Tuning an antibody Fv against a bacterial cytoskeletal protein

The target is a polymer-forming cytoskeletal protein from bacteria, possibly just one domain of it.

Target sequence: MQPSIGPESQKFSLFGKGSKIKGTFYLKGVTRLSSIVEGEIIMEDDEDLSIEREGEVKGLIKCFNLNIYGKLEGEIEARGKVTIYPSATFLGKINAQSISIHPGAQINMEGHTLL

Starting Fv: VH: EVQLVQSGAEVKKPGSSVKVSCKASGGTFGTYFTNWVRQAPGQGLEWMGGILAIVGKTNYAQKFQGRVTITADESTSTAYMELSSLRSEDTAVYFCARPHYEDREIEVIWGQGTMVTVSS VL: QSVLTQPPSASGTPGLRVTISCSGSSSNIGRHWVNWYQHLPGTAPKLLIHSNNKRPSGVPDRFSGSKSGTSASLAISGLQSEDEADYYCAANDEKLWATVFGGGTKLTVL

The two are predicted to dock like this:
Amino acid sequence: MQPSIGPESQKFSLFGKGSKIKGTFYLKGVTRLSSIVEGEIIMEDDEDLSIEREGEVKGLIKCFNLNIYGKLEGEIEARGKVTIYPSATFLGKINAQSISIHPGAQINMEGHTLL
Amino acid sequence: EVQLVQSGAEVKKPGSSVKVSCKASGGTFGTYFTNWVRQAPGQGLEWMGGILAIVGKTNYAQKFQGRVTITADESTSTAYMELSSLRSEDTAVYFCARPHYEDREIEVIWGQGTMVTVSS
Amino acid sequence: QSVLTQPPSASGTPGLRVTISCSGSSSNIGRHWVNWYQHLPGTAPKLLIHSNNKRPSGVPDRFSGSKSGTSASLAISGLQSEDEADYYCAANDEKLWATVFGGGTKLTVL
Repeated sequence: MQPSIGPESQKFSLFGKGSKIKGTFYLKGVTRLSSIVEGEIIMEDDEDLSIEREGEVKGLIKCFNLNIYGKLEGEIEARGKVTIYPSATFLGKINAQSISIHPGAQINMEGHTLL
Repeated sequence: EVQLVQSGAEVKKPGSSVKVSCKASGGTFGTYFTNWVRQAPGQGLEWMGGILAIVGKTNYAQKFQGRVTITADESTSTAYMELSSLRSEDTAVYFCARPHYEDREIEVIWGQGTMVTVSS
Repeated sequence: QSVLTQPPSASGTPGLRVTISCSGSSSNIGRHWVNWYQHLPGTAPKLLIHSNNKRPSGVPDRFSGSKSGTSASLAISGLQSEDEADYYCAANDEKLWATVFGGGTKLTVL
């Protein structure tokens, strides 16, 4: 059973399948991306960000925790954990405290972490 | 509780190599970059490089490129740093360090340090 | 020279406040988070501040951090004799693709 996503939870962002957007986005609340995003996604809190299976991001992500089920090309700057699931494709650079990569993921990356 | 335990002190001659080990206990290993940082007498901290064991990816500071080799063995949860063509200025305490992340808490775990002395 | 610039020394009076500066550039502090370390001779460094201004568990709230532009600052209030140590700022540098440290500040408590 999925958590409720409705008006009463106003601290939530959902970018729906079929949309293509471009720019710099400053977001708060748990965020799920099923759209195609070109540019920068900057989480302004410590809530989880997910790139869903239909989601594609090209550019920069700054966040706390990131879950990748879809496609990402570019740079990740995460203060917490990045998890790359079997359906995911990631190409680029990743800066995170912890990097978990599930078997099946298509990865070409350079990684680092802040000491 | 996660700990990093390093191999013991070493005395080396110029031109030789040293290989320092760093064993992680009490936690996960491969999802964290294990970093190497050194401190020469009277000097500050200097990052040398690191490795993410689950994919075997390394990142080396430009100063040490060509002289440092960092490896990891997931089966023993151990990272290694080998520094070749040693000079007297390589005399330093060598630390391994890595982030730790659990329940949204961020920490950095350091080994106890390994003194490497390079002298004729 | 270190990529991040710190004063080589600082001093403070017990019970009062001291600050330690850390100056960088747009490729490091201006773009990335700043960590601070306390380093007592003969021991391993200890993380005091991560993510510019956050304290790990077990670090007293008299330690605080801040960042503005390409500079960062560590503040210690209620200064105590055990705070006498070396202090280092650290950040990732985008151009070097590396972690860079400041040169360290030796804090003396008088």

The site spans the target's C-terminal strands and tail (roughly K93 to L115), a neighbouring patch around F64 and E75 to K81, and the acidic D46 to D48 loop. Numbering runs sequentially along each chain. Antibody residues and changes carry VH or VL, and unlabelled residues are the target's. Every structure and outcome here is computed, not measured. Each variant is built on, and compared with, the best design so far, called the template.

1. VH L52Y, VH P99Y, VH Y101F and VL R31S alter contacts with I99, Q97/T113, the F64 patch and E75/E77, respectively. The variant is predicted to bind far worse. No reliable pose emerges, so crowding by the tyrosines and lost salt bridges are only guesses.

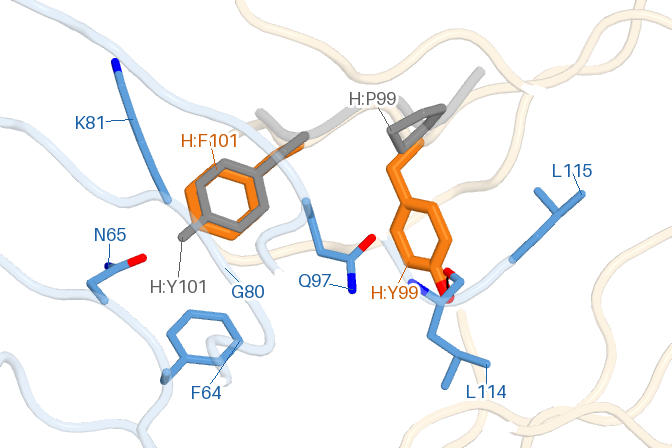
VH Y101F and VH P99Y near F64, K81 and Q97, with old side chains gray, new ones orange and target residues blue. Only one of the repeated predictions is pictured each time, with dashes for its possible hydrogen bonds; the text counts only contacts that most of the models share.

2. VH K57I replaces a CDR-H2 lysine that only grazes M109. Predicted affinity rises, and this becomes the template. The isoleucine packs against M109, probably because a branched hydrocarbon suits methionine better than a flexible, charged chain does.

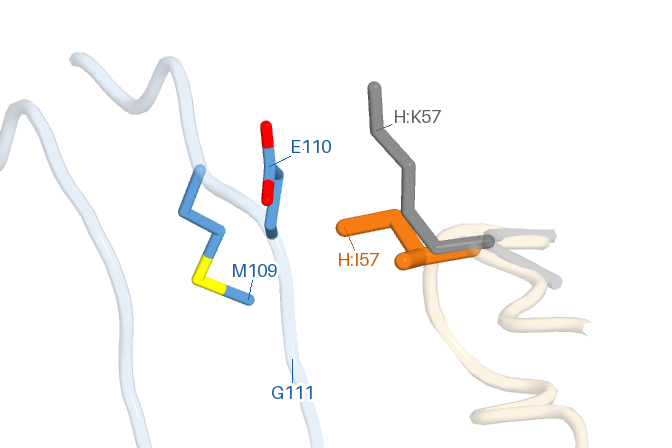
VH K57I beside M109, E110 and G111.

3. VH N35D, VH Y101A, VH I106R and VL T99Y change residues touching L115, the F64 patch, R79/Q97 and H112/T113, respectively. Together they are expected to reduce affinity sharply. New hydrogen bonds form, but the alanine leaves the F64 patch and VL Y99 lacks the threonine's bonds to H112. Those losses plausibly outweigh the gains.

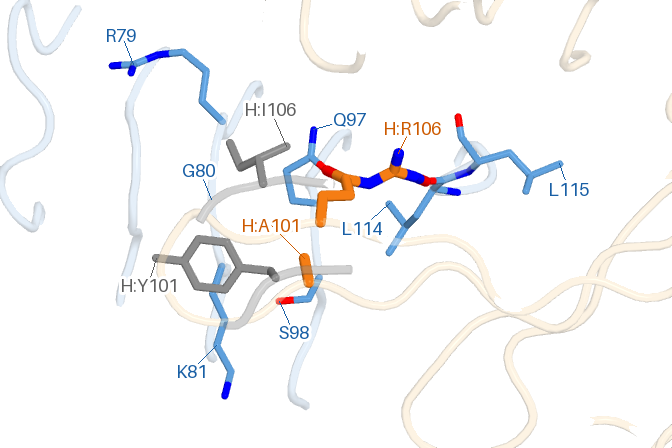
VH Y101A and VH I106R near R79, K81 and Q97.

4. VH Y101K swaps a CDR-H3 tyrosine that lies against F64, G80 and K81 and hydrogen-bonds to N65. It ranks about the same, so the template stays. Lysine keeps the packing without the N65 bond, suggesting that neither the ring nor that bond is essential.

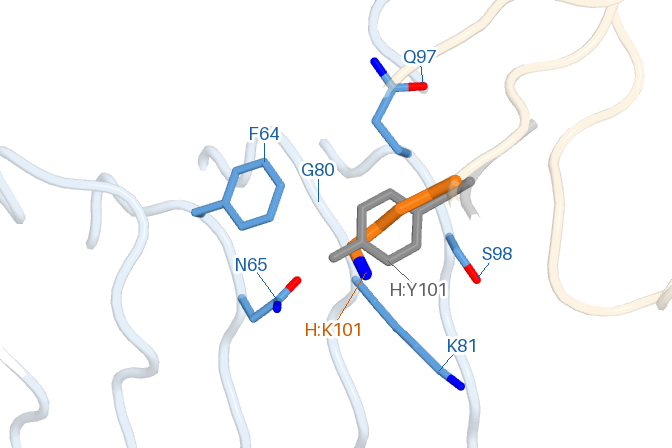
VH Y101K with F64, N65, G80 and K81.

5. VH A97L and VL N35L alter residues against the tail's L115, VH P99T one against Q97/T113, and VL W33Y one against E77 to R79. Predicted affinity falls steeply. The complex cannot be modelled with confidence, though the leucines might crowd the tail.

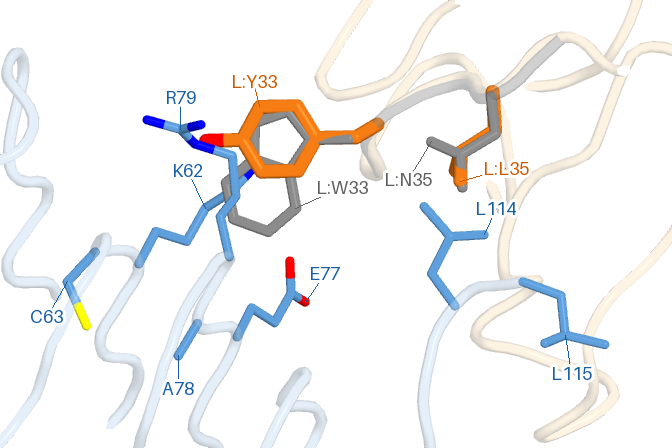
VL W33Y and VL N35L, laid onto the template's pose, near E77, R79 and L115.

6. VH V55L changes a contact with I101, VH R104P removes a salt bridge to D48 and a bond to the D46 backbone, and VL W33F shrinks the ring over E77 to R79. This ranks far worse. The leucine additionally reaches M109, but proline makes no lasting contact and phenylalanine keeps only R79. Releasing the acidic loop is a likely cost.

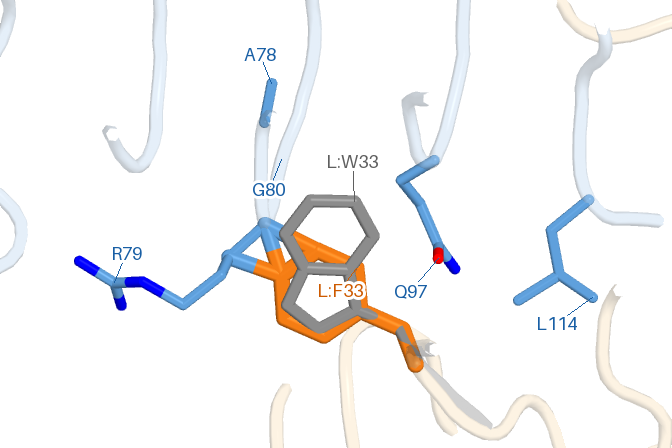
VL W33F near A78, R79 and G80, with the template laid onto the new pose.

7. VH I54N, VH Y101V, VH V108I and VL W33Y replace residues resting on I101, the F64 patch, L115 and E77 to R79, respectively. The set is predicted to boost binding and is carried forward. Valine holds the patch and adds Q97, isoleucine stays on L115, tyrosine spans E77, R79 and L114, and asparagine only brushes I99 to I101. New hydrogen bonds to S98 and T113 elsewhere suggest better overall seating, with no single change isolated.

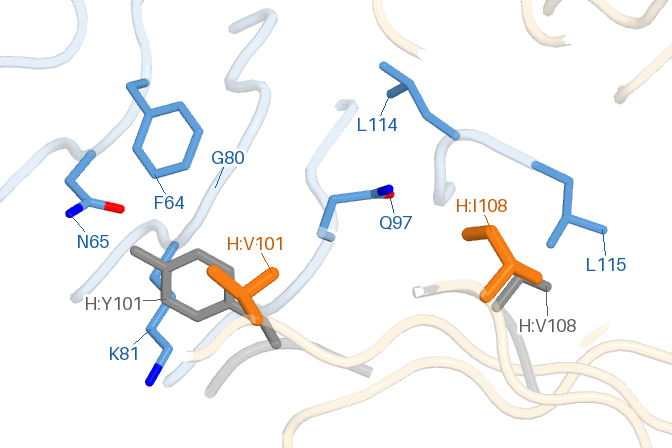
VH Y101V and VH V108I with F64, K81, Q97 and L115.

8. VH N54L replaces that lightly touching asparagine, VL Y33F trims the tyrosine spanning E77, R79 and L114, and VL S51I removes a hydrogen bond to R79. The result is predicted to bind much worse. Leucine packs on S100 and I101, but both VL residues now just rest against R79, and VH V101 slips off F64 and G80. This charged patch may prefer hydroxyls to plain hydrocarbon.

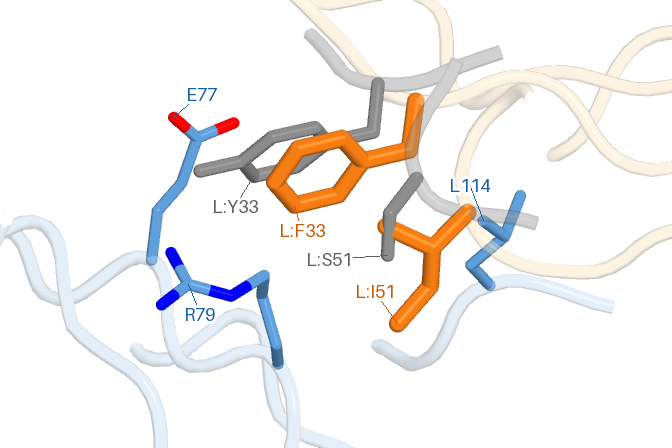
VL Y33F and VL S51I with E77, R79 and L114.

9. VH L52T and VH P99L alter packing on I99 and Q97, while VL N92V removes an amide bonded to N95, H112 and the T113 backbone. Predicted affinity drops heavily. There is no dependable pose to inspect, but valine's side chain cannot make those hydrogen bonds.

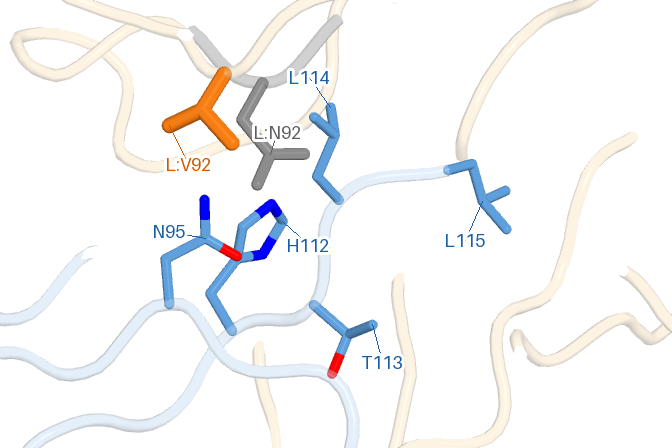
VL N92V near N95, H112 and T113.

10. VH V55A and VH P99G shrink residues touching I101 and Q97, and VH E107K reverses a charge with no stable target contact. The combination is expected to enhance affinity and becomes the template. Alanine stays on I101, glycine skims Q97, and lysine remains off the target. VH I57 leaves M109, while VH N54 and VH N59 gain bonds to the backbone of I101 and G111. Smaller residues may let VH settle closer.

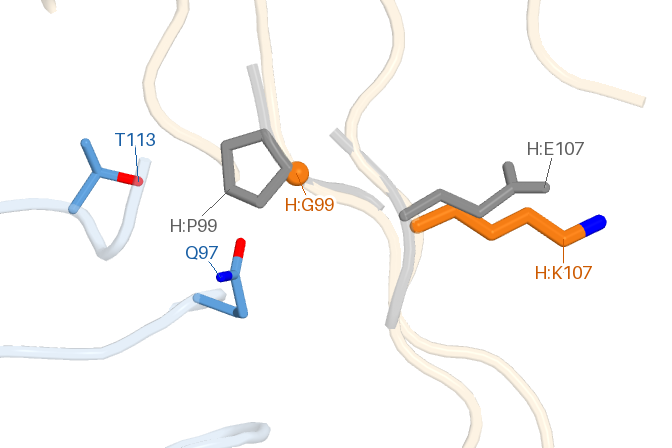
VH P99G and VH E107K, with Q97 and T113.

11. VH Y32N removes a ring against Q97/S98, while VH R104L and VL R31L remove salt bridges to E47/D48 and E75. This variant ranks worse. The asparagine bonds to the Q97 backbone, VH L104 keeps only F64, and VL L31 makes a backbone bond to K62. Lost charge pairing is the likely problem.

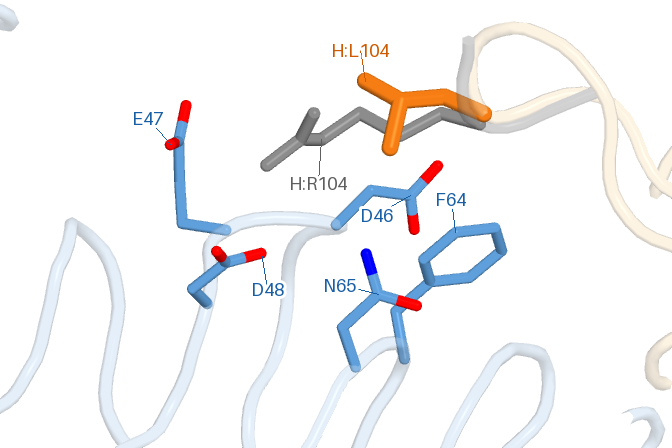
VH R104L with D46, E47, D48 and F64.

12. VH I108N, VL Y33L, VL N92Y and VL W97N replace contacts with L115, E77/R79, N95/H112/T113 and the surface from K93 across to H112, respectively. They are predicted to diminish binding. VH N108 still meets L115, but VL L33 loses E77, VL Y92 only packs on H112, and VL N97 hardly reaches the target. Losing the broad tryptophan face and the amide's bonds probably both matter.

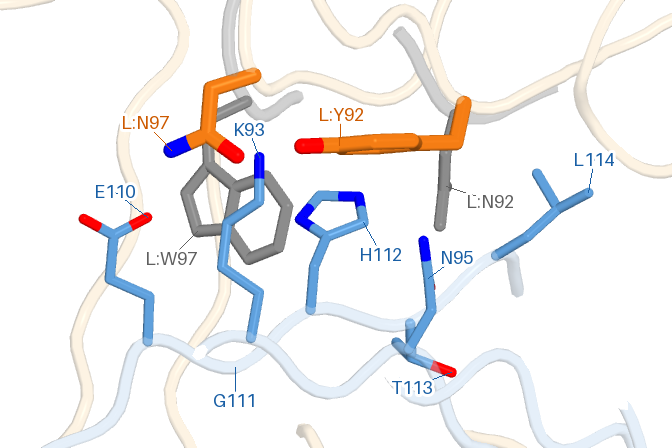
VL W97N and VL N92Y with K93, N95, E110 and H112.

13. VH Y32K replaces the ring on Q97/S98, and VL N92H and VL T99N replace the CDR-L3 residues hydrogen-bonded to H112. Predicted affinity falls a long way. Lysine makes only glancing contact, histidine packs on N95 and H112, and asparagine keeps just L115. Both VL residues are still polar yet lose their bonds, so geometry seems to count.

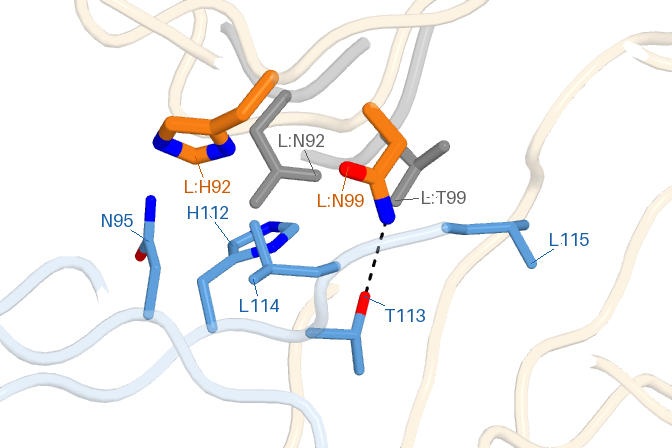
VL N92H and VL T99N with N95, H112 and L115.

14. VH T31I changes a CDR-H1 residue that packs on I99/S100 and makes backbone hydrogen bonds with S98 and I99. Predicted affinity is essentially unchanged, and the threonine is kept. Those contacts all persist, consistent with a position that works mainly through its backbone.

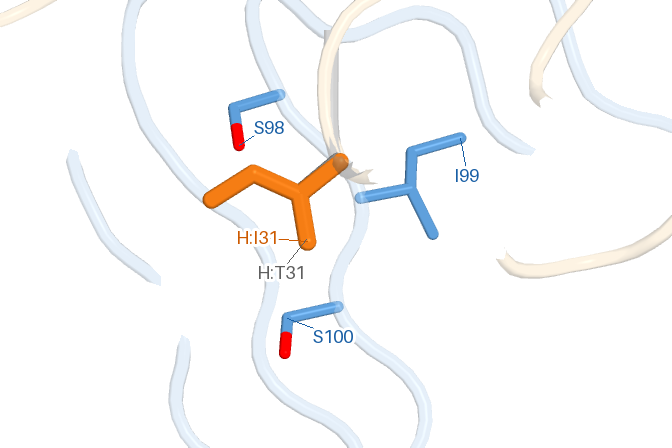
VH T31I along S98, I99 and S100.

15. VH F33Y adds a hydroxyl to the ring over I99 and G111 to T113, VH N35S shortens a contact with L115, and VL N92S shortens the amide bonded to N95, H112 and T113. The variant ranks far worse. Both serines keep contacts, though VL S92 misses T113. The tyrosine loses I99 and G111, and VH T31 loses its backbone bonds, so the hydroxyl may be displacing CDR-H1.

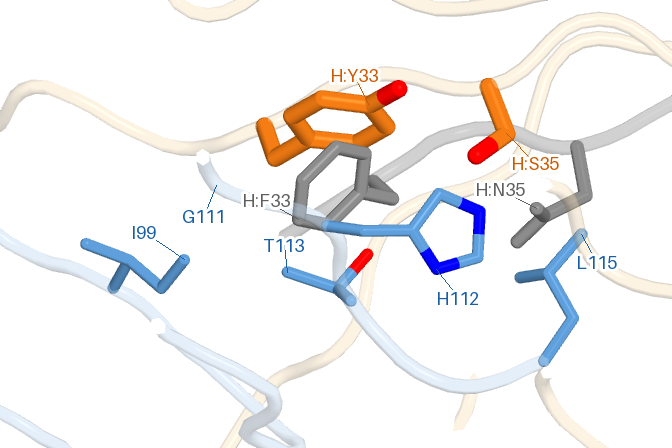
VH F33Y and VH N35S with I99, H112, T113 and L115.

The best design is variant 10, which also carries the changes from variants 2 and 7. It is predicted to bind far better than the start, with a confidently modelled interface.

Final Fv: VH: EVQLVQSGAEVKKPGSSVKVSCKASGGTFGTYFTNWVRQAPGQGLEWMGGILANAGITNYAQKFQGRVTITADESTSTAYMELSSLRSEDTAVYFCARGHVEDREIKIIWGQGTMVTVSS VL: QSVLTQPPSASGTPGLRVTISCSGSSSNIGRHYVNWYQHLPGTAPKLLIHSNNKRPSGVPDRFSGSKSGTSASLAISGLQSEDEADYYCAANDEKLWATVFGGGTKLTVL

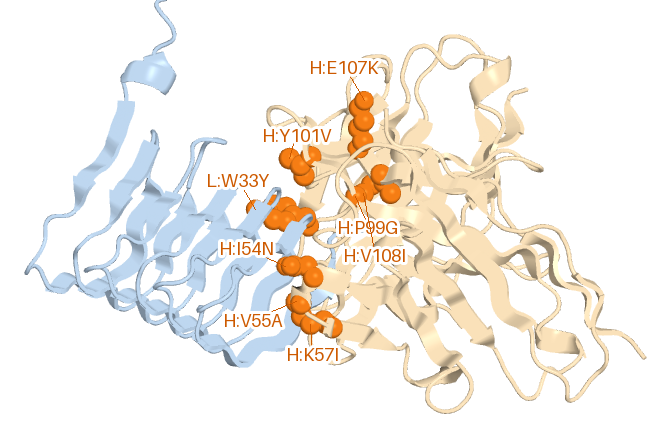
The final complex, with the target pale blue, the Fv pale orange and changed side chains as orange spheres.

So what does this target want? Most changes came in groups, so these are inferences. The predictions favor precise hydrogen bonding around H112 from VL N92 and VL T99, backed by the rings of VL W97 and VH F33. They favor backbone pairing of VH T31 with I99 beside an aromatic VH Y32, and a tail held by VH I108, VL N35 and VL Y37. The acidic patches appear to want arginines at VH 104 and VL 31, and E77/R79 a ring with a polar group at VL 33. At VH 101, tyrosine, lysine and valine all cover the F64 patch.

The predictions disfavor putting tyrosine, threonine or leucine at VH 99, where proline or glycine fits. They also argue against replacing VL N92, and against trading salt bridges or hydrogen bonds for hydrophobic bulk.